# Designing a minibinder against an Arcanobacterium ATP synthase subunit

The target is the ATP synthase F1 complex delta/epsilon subunit N-terminal domain-containing protein from Arcanobacterium.

Target sequence: MELQIVTRSGEVFKGAVEAVTVTAADGELGILPGHTPLLAALVPGMVKFSSAAGDEKTLRTSAGFVTVDSDTVTVVIESLEEN

Starting binder: SEEERRELGREILEELDEFFEILERKGKISEEAKEAFEKLREAFEEDEEAFFDELKEFIREHKKEFPLILIEMLSGGAFRRFRELFVEFLEMLR

Folding the sequences together gives this model.
Amino acid sequence: MELQIVTRSGEVFKGAVEAVTVTAADGELGILPGHTPLLAALVPGMVKFSSAAGDEKTLRTSAGFVTVDSDTVTVVIESLEEN
Amino acid sequence: SEEERRELGREILEELDEFFEILERKGKISEEAKEAFEKLREAFEEDEEAFFDELKEFIREHKKEFPLILIEMLSGGAFRRFRELFVEFLEMLR
């Protein structure tokens, strides 16, 4: 599964991931390989993602969107927030 | 109400149309996506429920264009407004 995170200032991440968790308007949303096509609105919160090697990263983001299509997850947000 | 749903559909369509035109001028829109957007426009004129079904189909058929539209909205300053409209759209689907 491929994850791309894009902000107003450009792409801040692109790479293979095993799972993505985002904060959607109606709650936390987990995305795994094989997920059906999706468009959801994000609220300010965390985007968590992990590789098969077990590395987990967490980014704090502004509001935005997440899209899922053909095992490609695209997160579109205005900016990353400071931790 | 039916009037609120129609106004929401109009606002969503206006935002999409503006940024779709920008991407089309940049050569980033396929012929398939052009045809899909025309169907979306026609659905709005016929029936608001058909519009929302066509919008879902546009998103589901995935074209790389929808993420590009969202990214273009970041540049154009309409991103926050469209997000608010889209959240309202999702609430209507419940």
């Amino acid at each position: 599964m491929e994850l791309q995170i894009v902000t107003r200032s450009g792409e801040v991440f692109k790479g293979a991931v095993e799972a993505v968790t985002v904060t959607a308007a109606d709650g936390e949303l987990g995305i795994l390989p094989g997920h059906t096509p999706l468009l959801a609105a994000l609220v300010p919160g965390m985007v968590k993602f992990s590789s098969a090697a077990g590395d987990e990263k967490t980014l704090r983001t502004s509001a935005g969107f997440v899209t899922v299509d053909s095992d490609t997850v695209t997160v579109v947000i205005e900016s990353l927030e400071e931790n | 109400s039916e009037e609120e749903r129609r106004e929401l559909g109009r606002e969503i369509l206006e935002e999409l149309d503006e940024f779709f035109e920008i991407l089309e001028r940049k050569g980033k829109i396929s012929e398939e996506a052009k045809e899909a957007f025309e169907k979306l426009r026609e659905a709005f004129e016929e029936d608001e429920e058909a519009f929302f079904d066509e919008l879902k189909e546009f998103i589901r058929e995935h074209k790389k264009e929808f993420p590009l539209i969202l990214i273009e909205m970041l540049s154009g300053g309409a991103f926050r407004r469209f997000r608010e409209l889209f959240v309202e759209f999702l609430e209507m689907l419940r």

All structures and binding effects here are computed, not measured.

## Binder helix 4 and its neighbors

The first design puts threonine in place of binder Lys63 and tyrosine in place of Phe89, neither of which has a steady target contact. The modelled interaction gets much stronger, making this the baseline. Thr63 packs against target Pro37, Leu38 and Asp69, and binder Lys64 also reaches Asp69. Tyr89 stays unengaged, so the compact threonine is the likelier contributor.

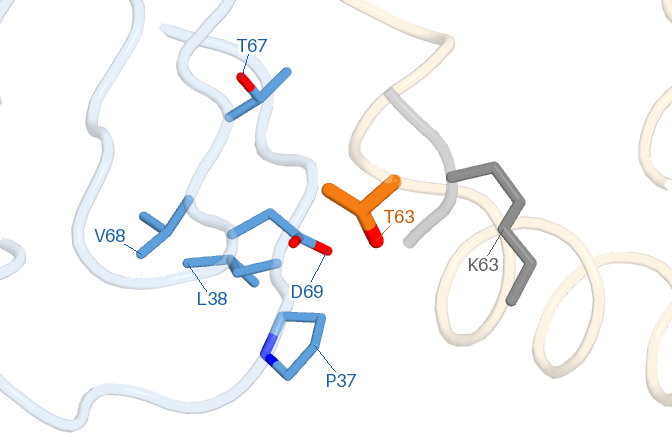
Threonine in place of Lys63 near target Pro37, Leu38 and Asp69, with the old side chain gray, the new one orange and target residues blue. Only one of the repeated predictions is pictured each time, with dashes for its possible hydrogen bonds; the text counts only contacts that most of the models share.

Next come serine in place of Arg60 and phenylalanine in place of Leu90, which only graze target Pro37 and Ala41, respectively. The pair is computed to be unfavorable. Ser60 still brushes Pro37, Phe90 finds no steady partner, and binder Thr63 loses target Leu38, suggesting a small shift in fit.

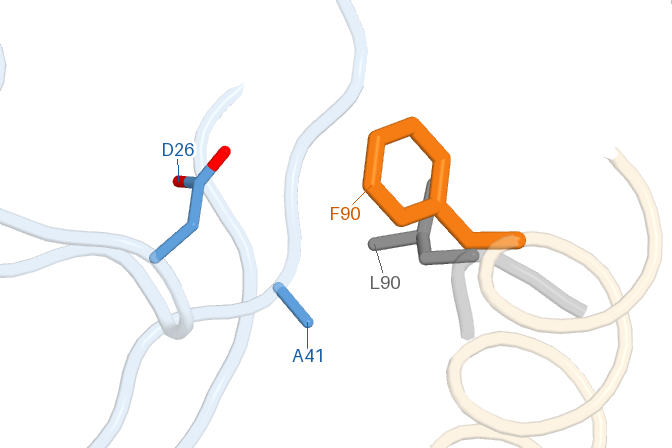
Phenylalanine in place of Leu90, with target Asp26 and Ala41.

Binder Leu70 packs on target Phe65 and Val76, while Leu74 lies against target Thr7, Arg8, Val76 and Glu78, its backbone hydrogen-bonding to Arg8. With isoleucine in place of Leu70 and tyrosine in place of Leu74, the modelled interaction gets much weaker. No reliable pose emerges, perhaps because this patch needs leucine's particular shape.

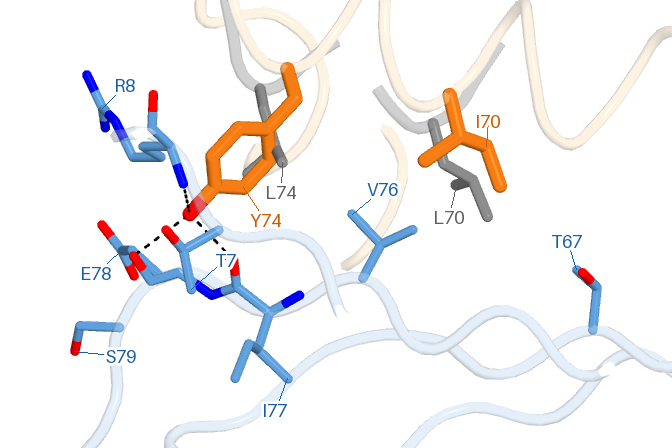
Isoleucine in place of Leu70 and tyrosine in place of Leu74, near target Arg8, Val76 and Glu78.

The following design has lysine in place of both Arg60 and Ile71, leucine in place of Ser75, and glutamine in place of Arg83. Arg60 grazes target Pro37, Ile71 packs on target Val6 and Val76, and Ser75 has no steady contact. Arg83 lies over target Ala63, Gly64 and Phe65, hydrogen-bonding to the Leu42 backbone. The set is computed to be favorable and becomes the baseline. Lys71 gains a hydrogen bond to target Gln4 while still touching Val6, and Gln83 keeps the Leu42 bond. The added polar contact may help, though no mutation is isolated.

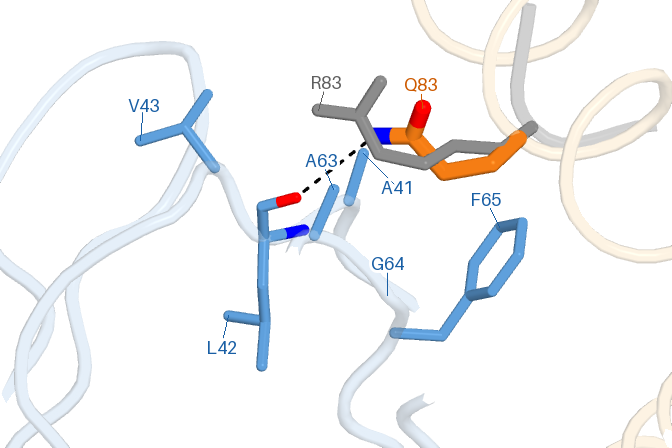
Glutamine in place of Arg83, beside target Leu42, Gly64 and Phe65.

## The hydrophobic patch around target Leu39, Phe65 and Val76

Valine in place of Ile59, which packs on target Leu39, comes with isoleucine in place of Leu70, over target Phe65 and Val76. This is computed to be strongly unfavorable. Both keep their partners, so contacts don't explain it. Isoleucine branches closer to the backbone than leucine and may sit less comfortably in the helix.

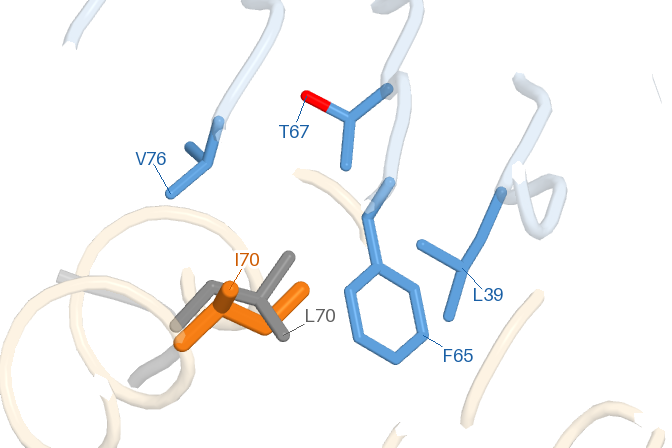
Isoleucine in place of Leu70, among target Leu39, Phe65 and Val76.

Another design takes lysine in place of Leu70 and isoleucine in place of Gln83, the hydrogen-bond donor to target Leu42. The modelled interaction gets far weaker, with no dependable pose. Lysine would bring charge onto a hydrophobic surface, and an isoleucine side chain cannot hydrogen-bond.

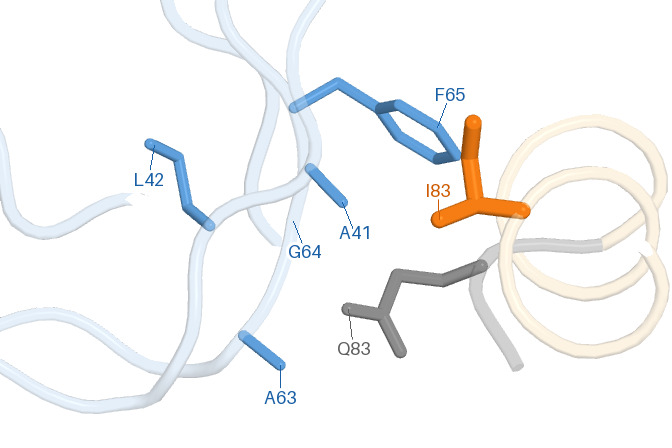
Isoleucine in place of Gln83, overlaid on the baseline pose near target Leu42 and Phe65.

Now try asparagine in place of Asp17, threonine in place of Pro67 and leucine in place of Phe82. Asp17 has no steady contact, Pro67 packs on target Thr67 and Thr74, and Phe82 rests on target Phe65. The combination is computed to be unfavorable. Binder Thr67 adds a hydrogen bond to target Thr67, and Leu82 still reaches Phe65, but losing the aromatic pairing may outweigh that bond.

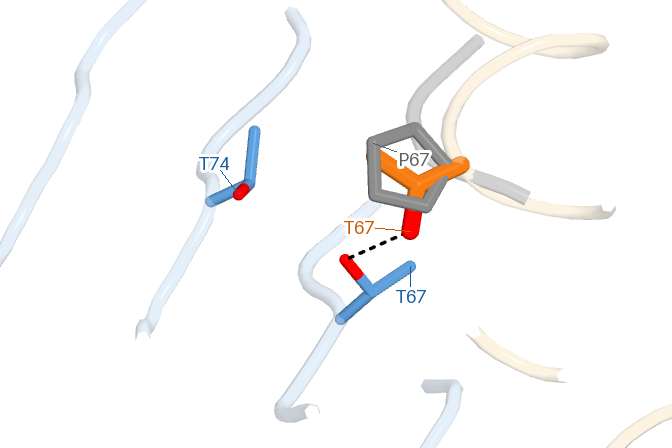
Threonine in place of Pro67, facing target Thr67 and Thr74.

Histidine in place of Phe82, again at target Phe65, is paired with alanine in place of Gly77, a loop residue without steady contacts. Here the modelled interaction weakens sharply. The smaller, more polar His82 hardly reaches Phe65, and alanine might also strain the loop.

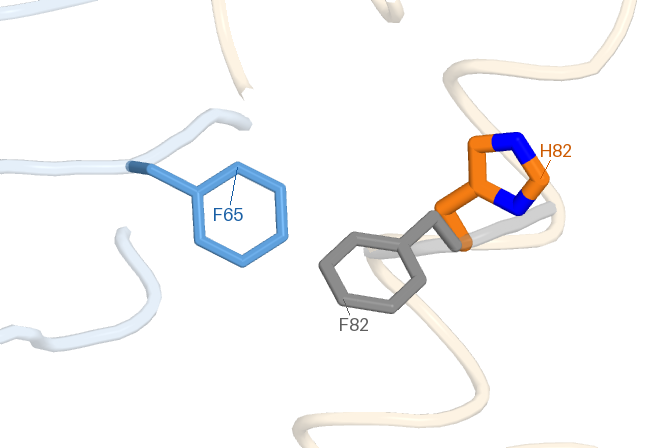
Histidine in place of Phe82, with target Phe65.

Binder Leu74 covers target Val76 and Glu78, whereas Val87 only skims target Ala41. Serine in place of Leu74 with glutamate in place of Val87 is computed to be highly unfavorable, and the pose becomes uncertain. Serine probably leaves the patch uncovered, while glutamate adds charge to face an already acidic target.

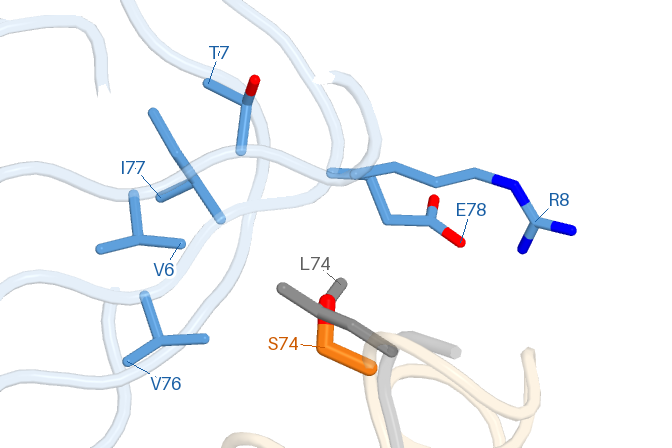
Serine in place of Leu74, overlaid on the baseline pose near target Arg8, Val76 and Glu78.

With arginine in place of Ile59, on target Leu39, and isoleucine in place of Leu70, on target Phe65 and Val76, the modelled interaction is much weaker. Arg59 scarcely meets Leu39, while Ile70 keeps its partners. Lost packing may matter, but isoleucine at 70 is now a recurring suspect.

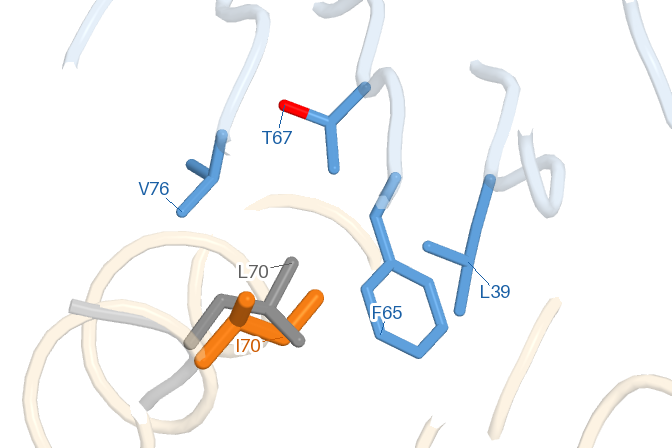
Isoleucine in place of Leu70, beside target Phe65 and Val76.

The next design combines isoleucine in place of Leu70, glycine in place of Leu74 and glutamate in place of Arg80. Both leucines touch target Val76, and Arg80 forms a salt bridge with target Glu78. The mutations are computed to be very unfavorable, leaving no trustworthy pose. Glycine removes a packing side chain, and Glu80 would likely repel Glu78.

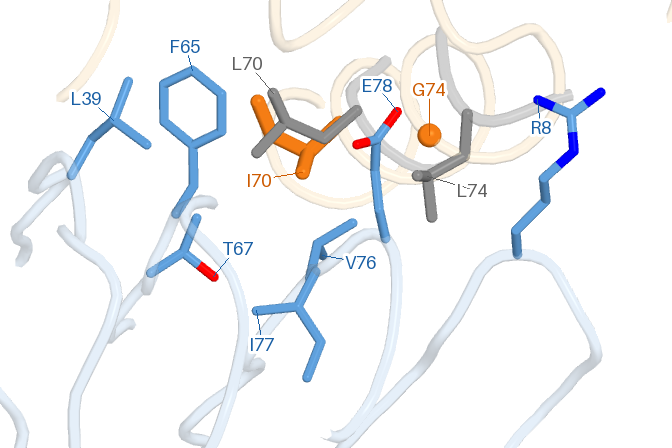
Isoleucine in place of Leu70 and glycine in place of Leu74, overlaid on the baseline pose around target Val76.

## Helices 4 and 5 across the target's strands

Glutamine in place of Lys71, which bonds to target Gln4, accompanies tyrosine in place of each of Phe79, Gln83 and Phe86. All three touch target Phe65, with Phe79 also spanning target Gly64 and Val76 through Glu78, and Phe86 reaching target Leu39. The modelled interaction gets substantially weaker. Every tyrosine hydrogen-bonds to the target backbone, but the Gln4 bond disappears and Tyr79 loses Ile77. The new bonds may not repay the cost of burying hydroxyl groups.

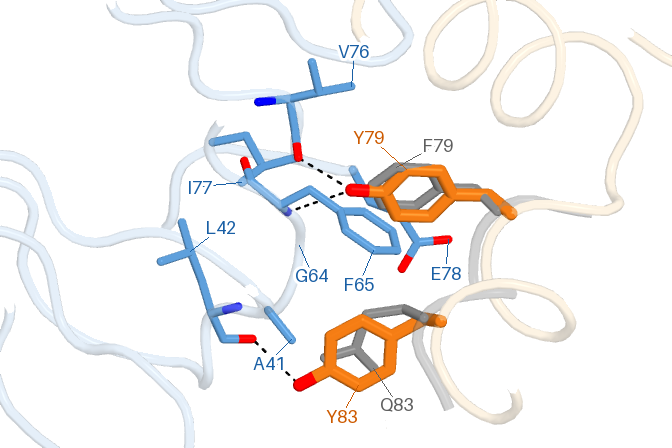
Tyrosine in place of Phe79 and Gln83, near target Leu42, Phe65 and Val76.

Threonine in place of Pro67, against target Thr67 and Thr74, returns with methionine in place of Ile29 and glycine in place of Asp47, both loop residues lacking steady contacts. This design is computed to be favorable and takes over as the baseline. The threonine-to-threonine hydrogen bond reappears, and binder Leu74 gains target Val6, although Leu70 loses target Val76. The bond plausibly helps now that Phe82 is intact, but the loop mutations could contribute.

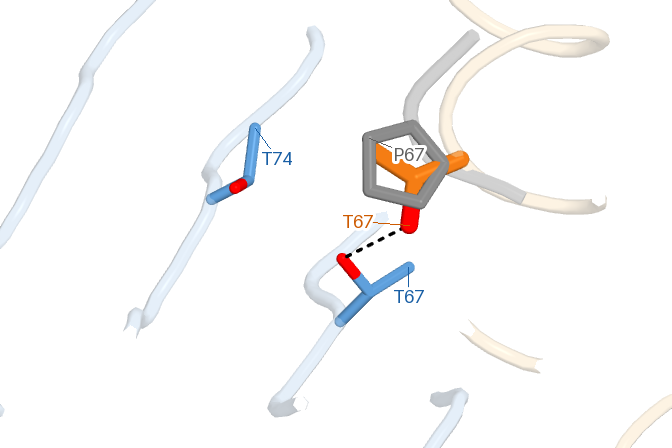
Threonine in place of Pro67, with target Thr67 and Thr74.

Then come aspartate in place of Glu65, which has no steady contact, and methionine in place of Phe86, which packs on target Leu39 and Phe65. The modelled interaction gets stronger, and both mutations join the baseline. Met86 keeps only Phe65, while binder Gln83 adds a bond to the target Gly64 backbone. Flexible methionine may let helix 5 settle better.

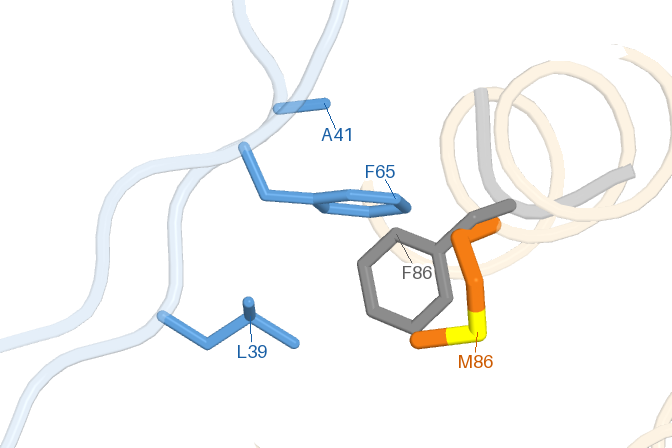
Methionine in place of Phe86, near target Leu39, Ala41 and Phe65.

## Helix 5 over target Gly64 and Phe65

Leucine in place of Phe82, on target Phe65, now comes with alanine in place of Glu24, which has no steady contact. The pair is computed to be markedly unfavorable. Leu82 only brushes Phe65 and binder Gln83 loses its bond to target Gly64, suggesting that the ring helps position this helix.

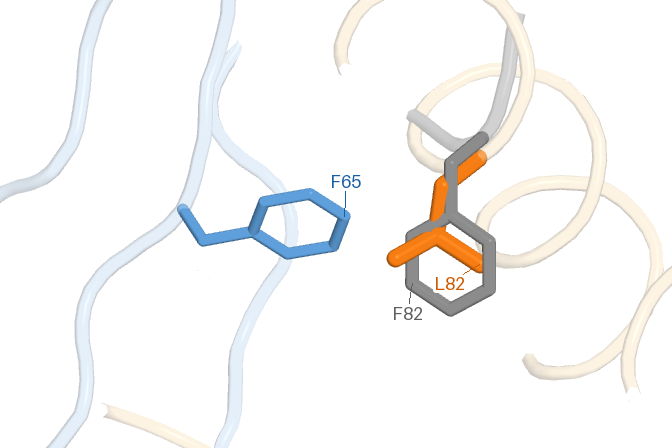
Leucine in place of Phe82, with target Phe65.

Leucine in place of Phe82 also appears with arginine in place of Lys56 and valine in place of Glu88, neither steadily touching the target. The modelled interaction gets far weaker. Leu82 does pack on target Phe65, yet the Gly64 bond is lost again. The repetition across different companions points toward the missing phenylalanine.

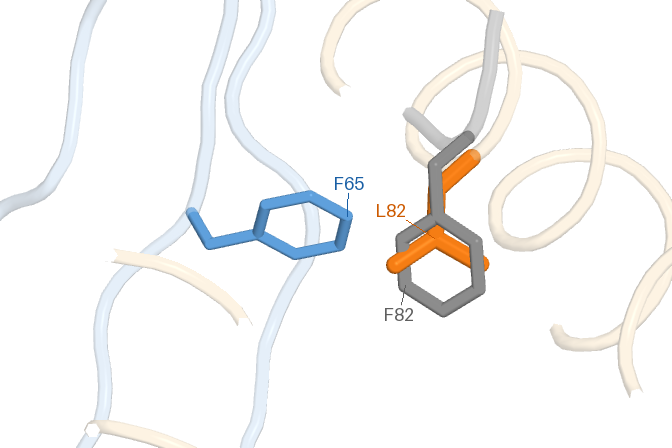
Leucine in place of Phe82, against target Phe65.

Binder Lys60 grazes target Pro37, and Gln83 bonds to the backbone of target Leu42 and Gly64. With arginine in place of Lys60 and tyrosine in place of Gln83, the modelled interaction is essentially unchanged, and the baseline stays. Tyr83 keeps the Leu42 bond and trades the Gly64 bond for packing on Leu42 and Ala63, apparently an even exchange.

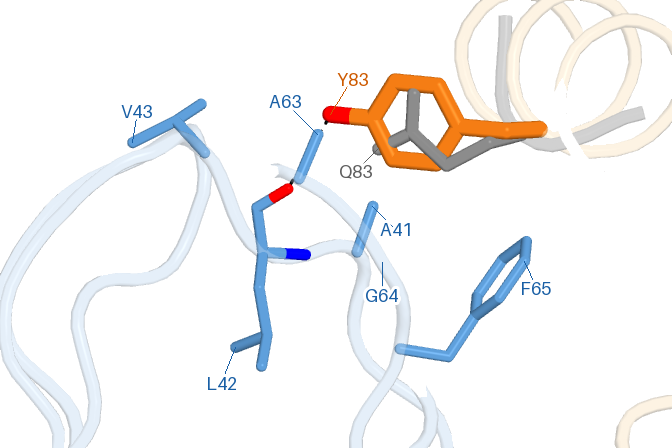
Tyrosine in place of Gln83, near target Leu42, Ala63 and Gly64.

This design has tryptophan in place of both Phe66 and Val87, and tyrosine in place of Phe79. Phe66 packs on target Leu39, Val87 skims target Ala41, and Phe79 spans target Gly64, Phe65 and Val76 through Glu78. It is computed to be strongly unfavorable. Trp66 retains Leu39 and Trp87 reaches target Val43. Tyr79 again bonds to the target backbone but loses Ile77 and Glu78, and both Gln83 bonds vanish. The added bulk may displace helix 5.

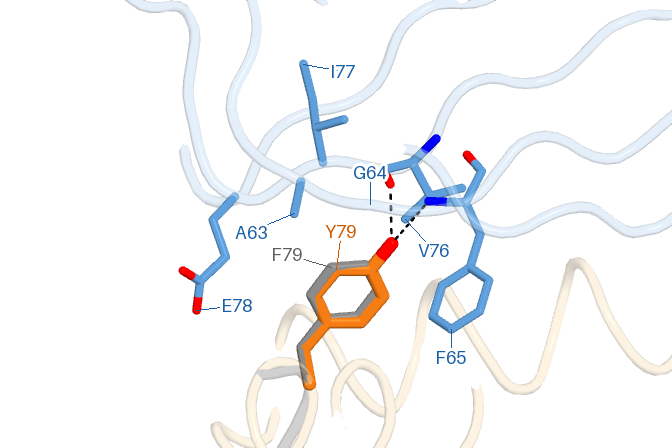
Tyrosine in place of Phe79, among target Phe65, Val76 and Glu78.

## What this target wants

The best design is the baseline that gained Asp65 and Met86, with a much stronger predicted interaction than the start.

Final binder: SEEERRELGREILEELDEFFEILERKGKMSEEAKEAFEKLREAFEEGEEAFFDELKEFIKEHTKDFTLILKEMLLGGAFRRFQELMVEYLEMLR

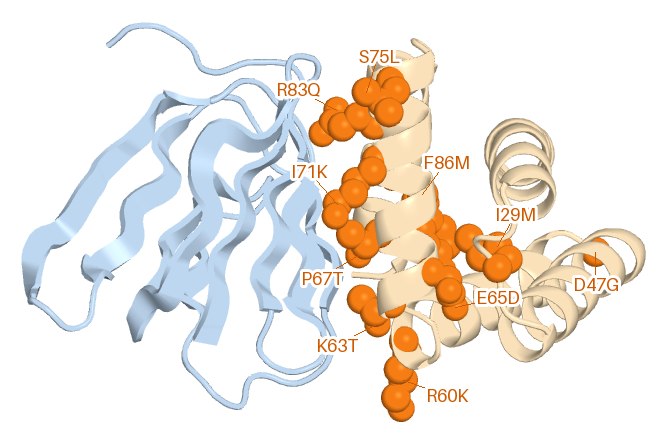
The final complex, with the target pale blue, the binder pale orange and side chains that differ from the start as orange spheres.

The predictions favor a closely fitted hydrophobic center: binder Ile59 and Phe66 on target Leu39, Leu70, Phe82 and Met86 on target Phe65, and Leu74 and Phe79 around target Val76 through Glu78. Around it they favor polar side chains: binder Thr63 packing on target Asp69, Thr67 bonding to target Thr67, Lys71 to target Gln4, and Gln83 (or tyrosine) to the target Leu42 backbone. Binder Arg94 keeps its salt bridge with target Asp26.

They argue against replacing Leu70, Leu74, Phe79 or Phe82, even conservatively, and against bringing charge into the center. These mutations always came in combination, so the patterns that repeat are the safest guide.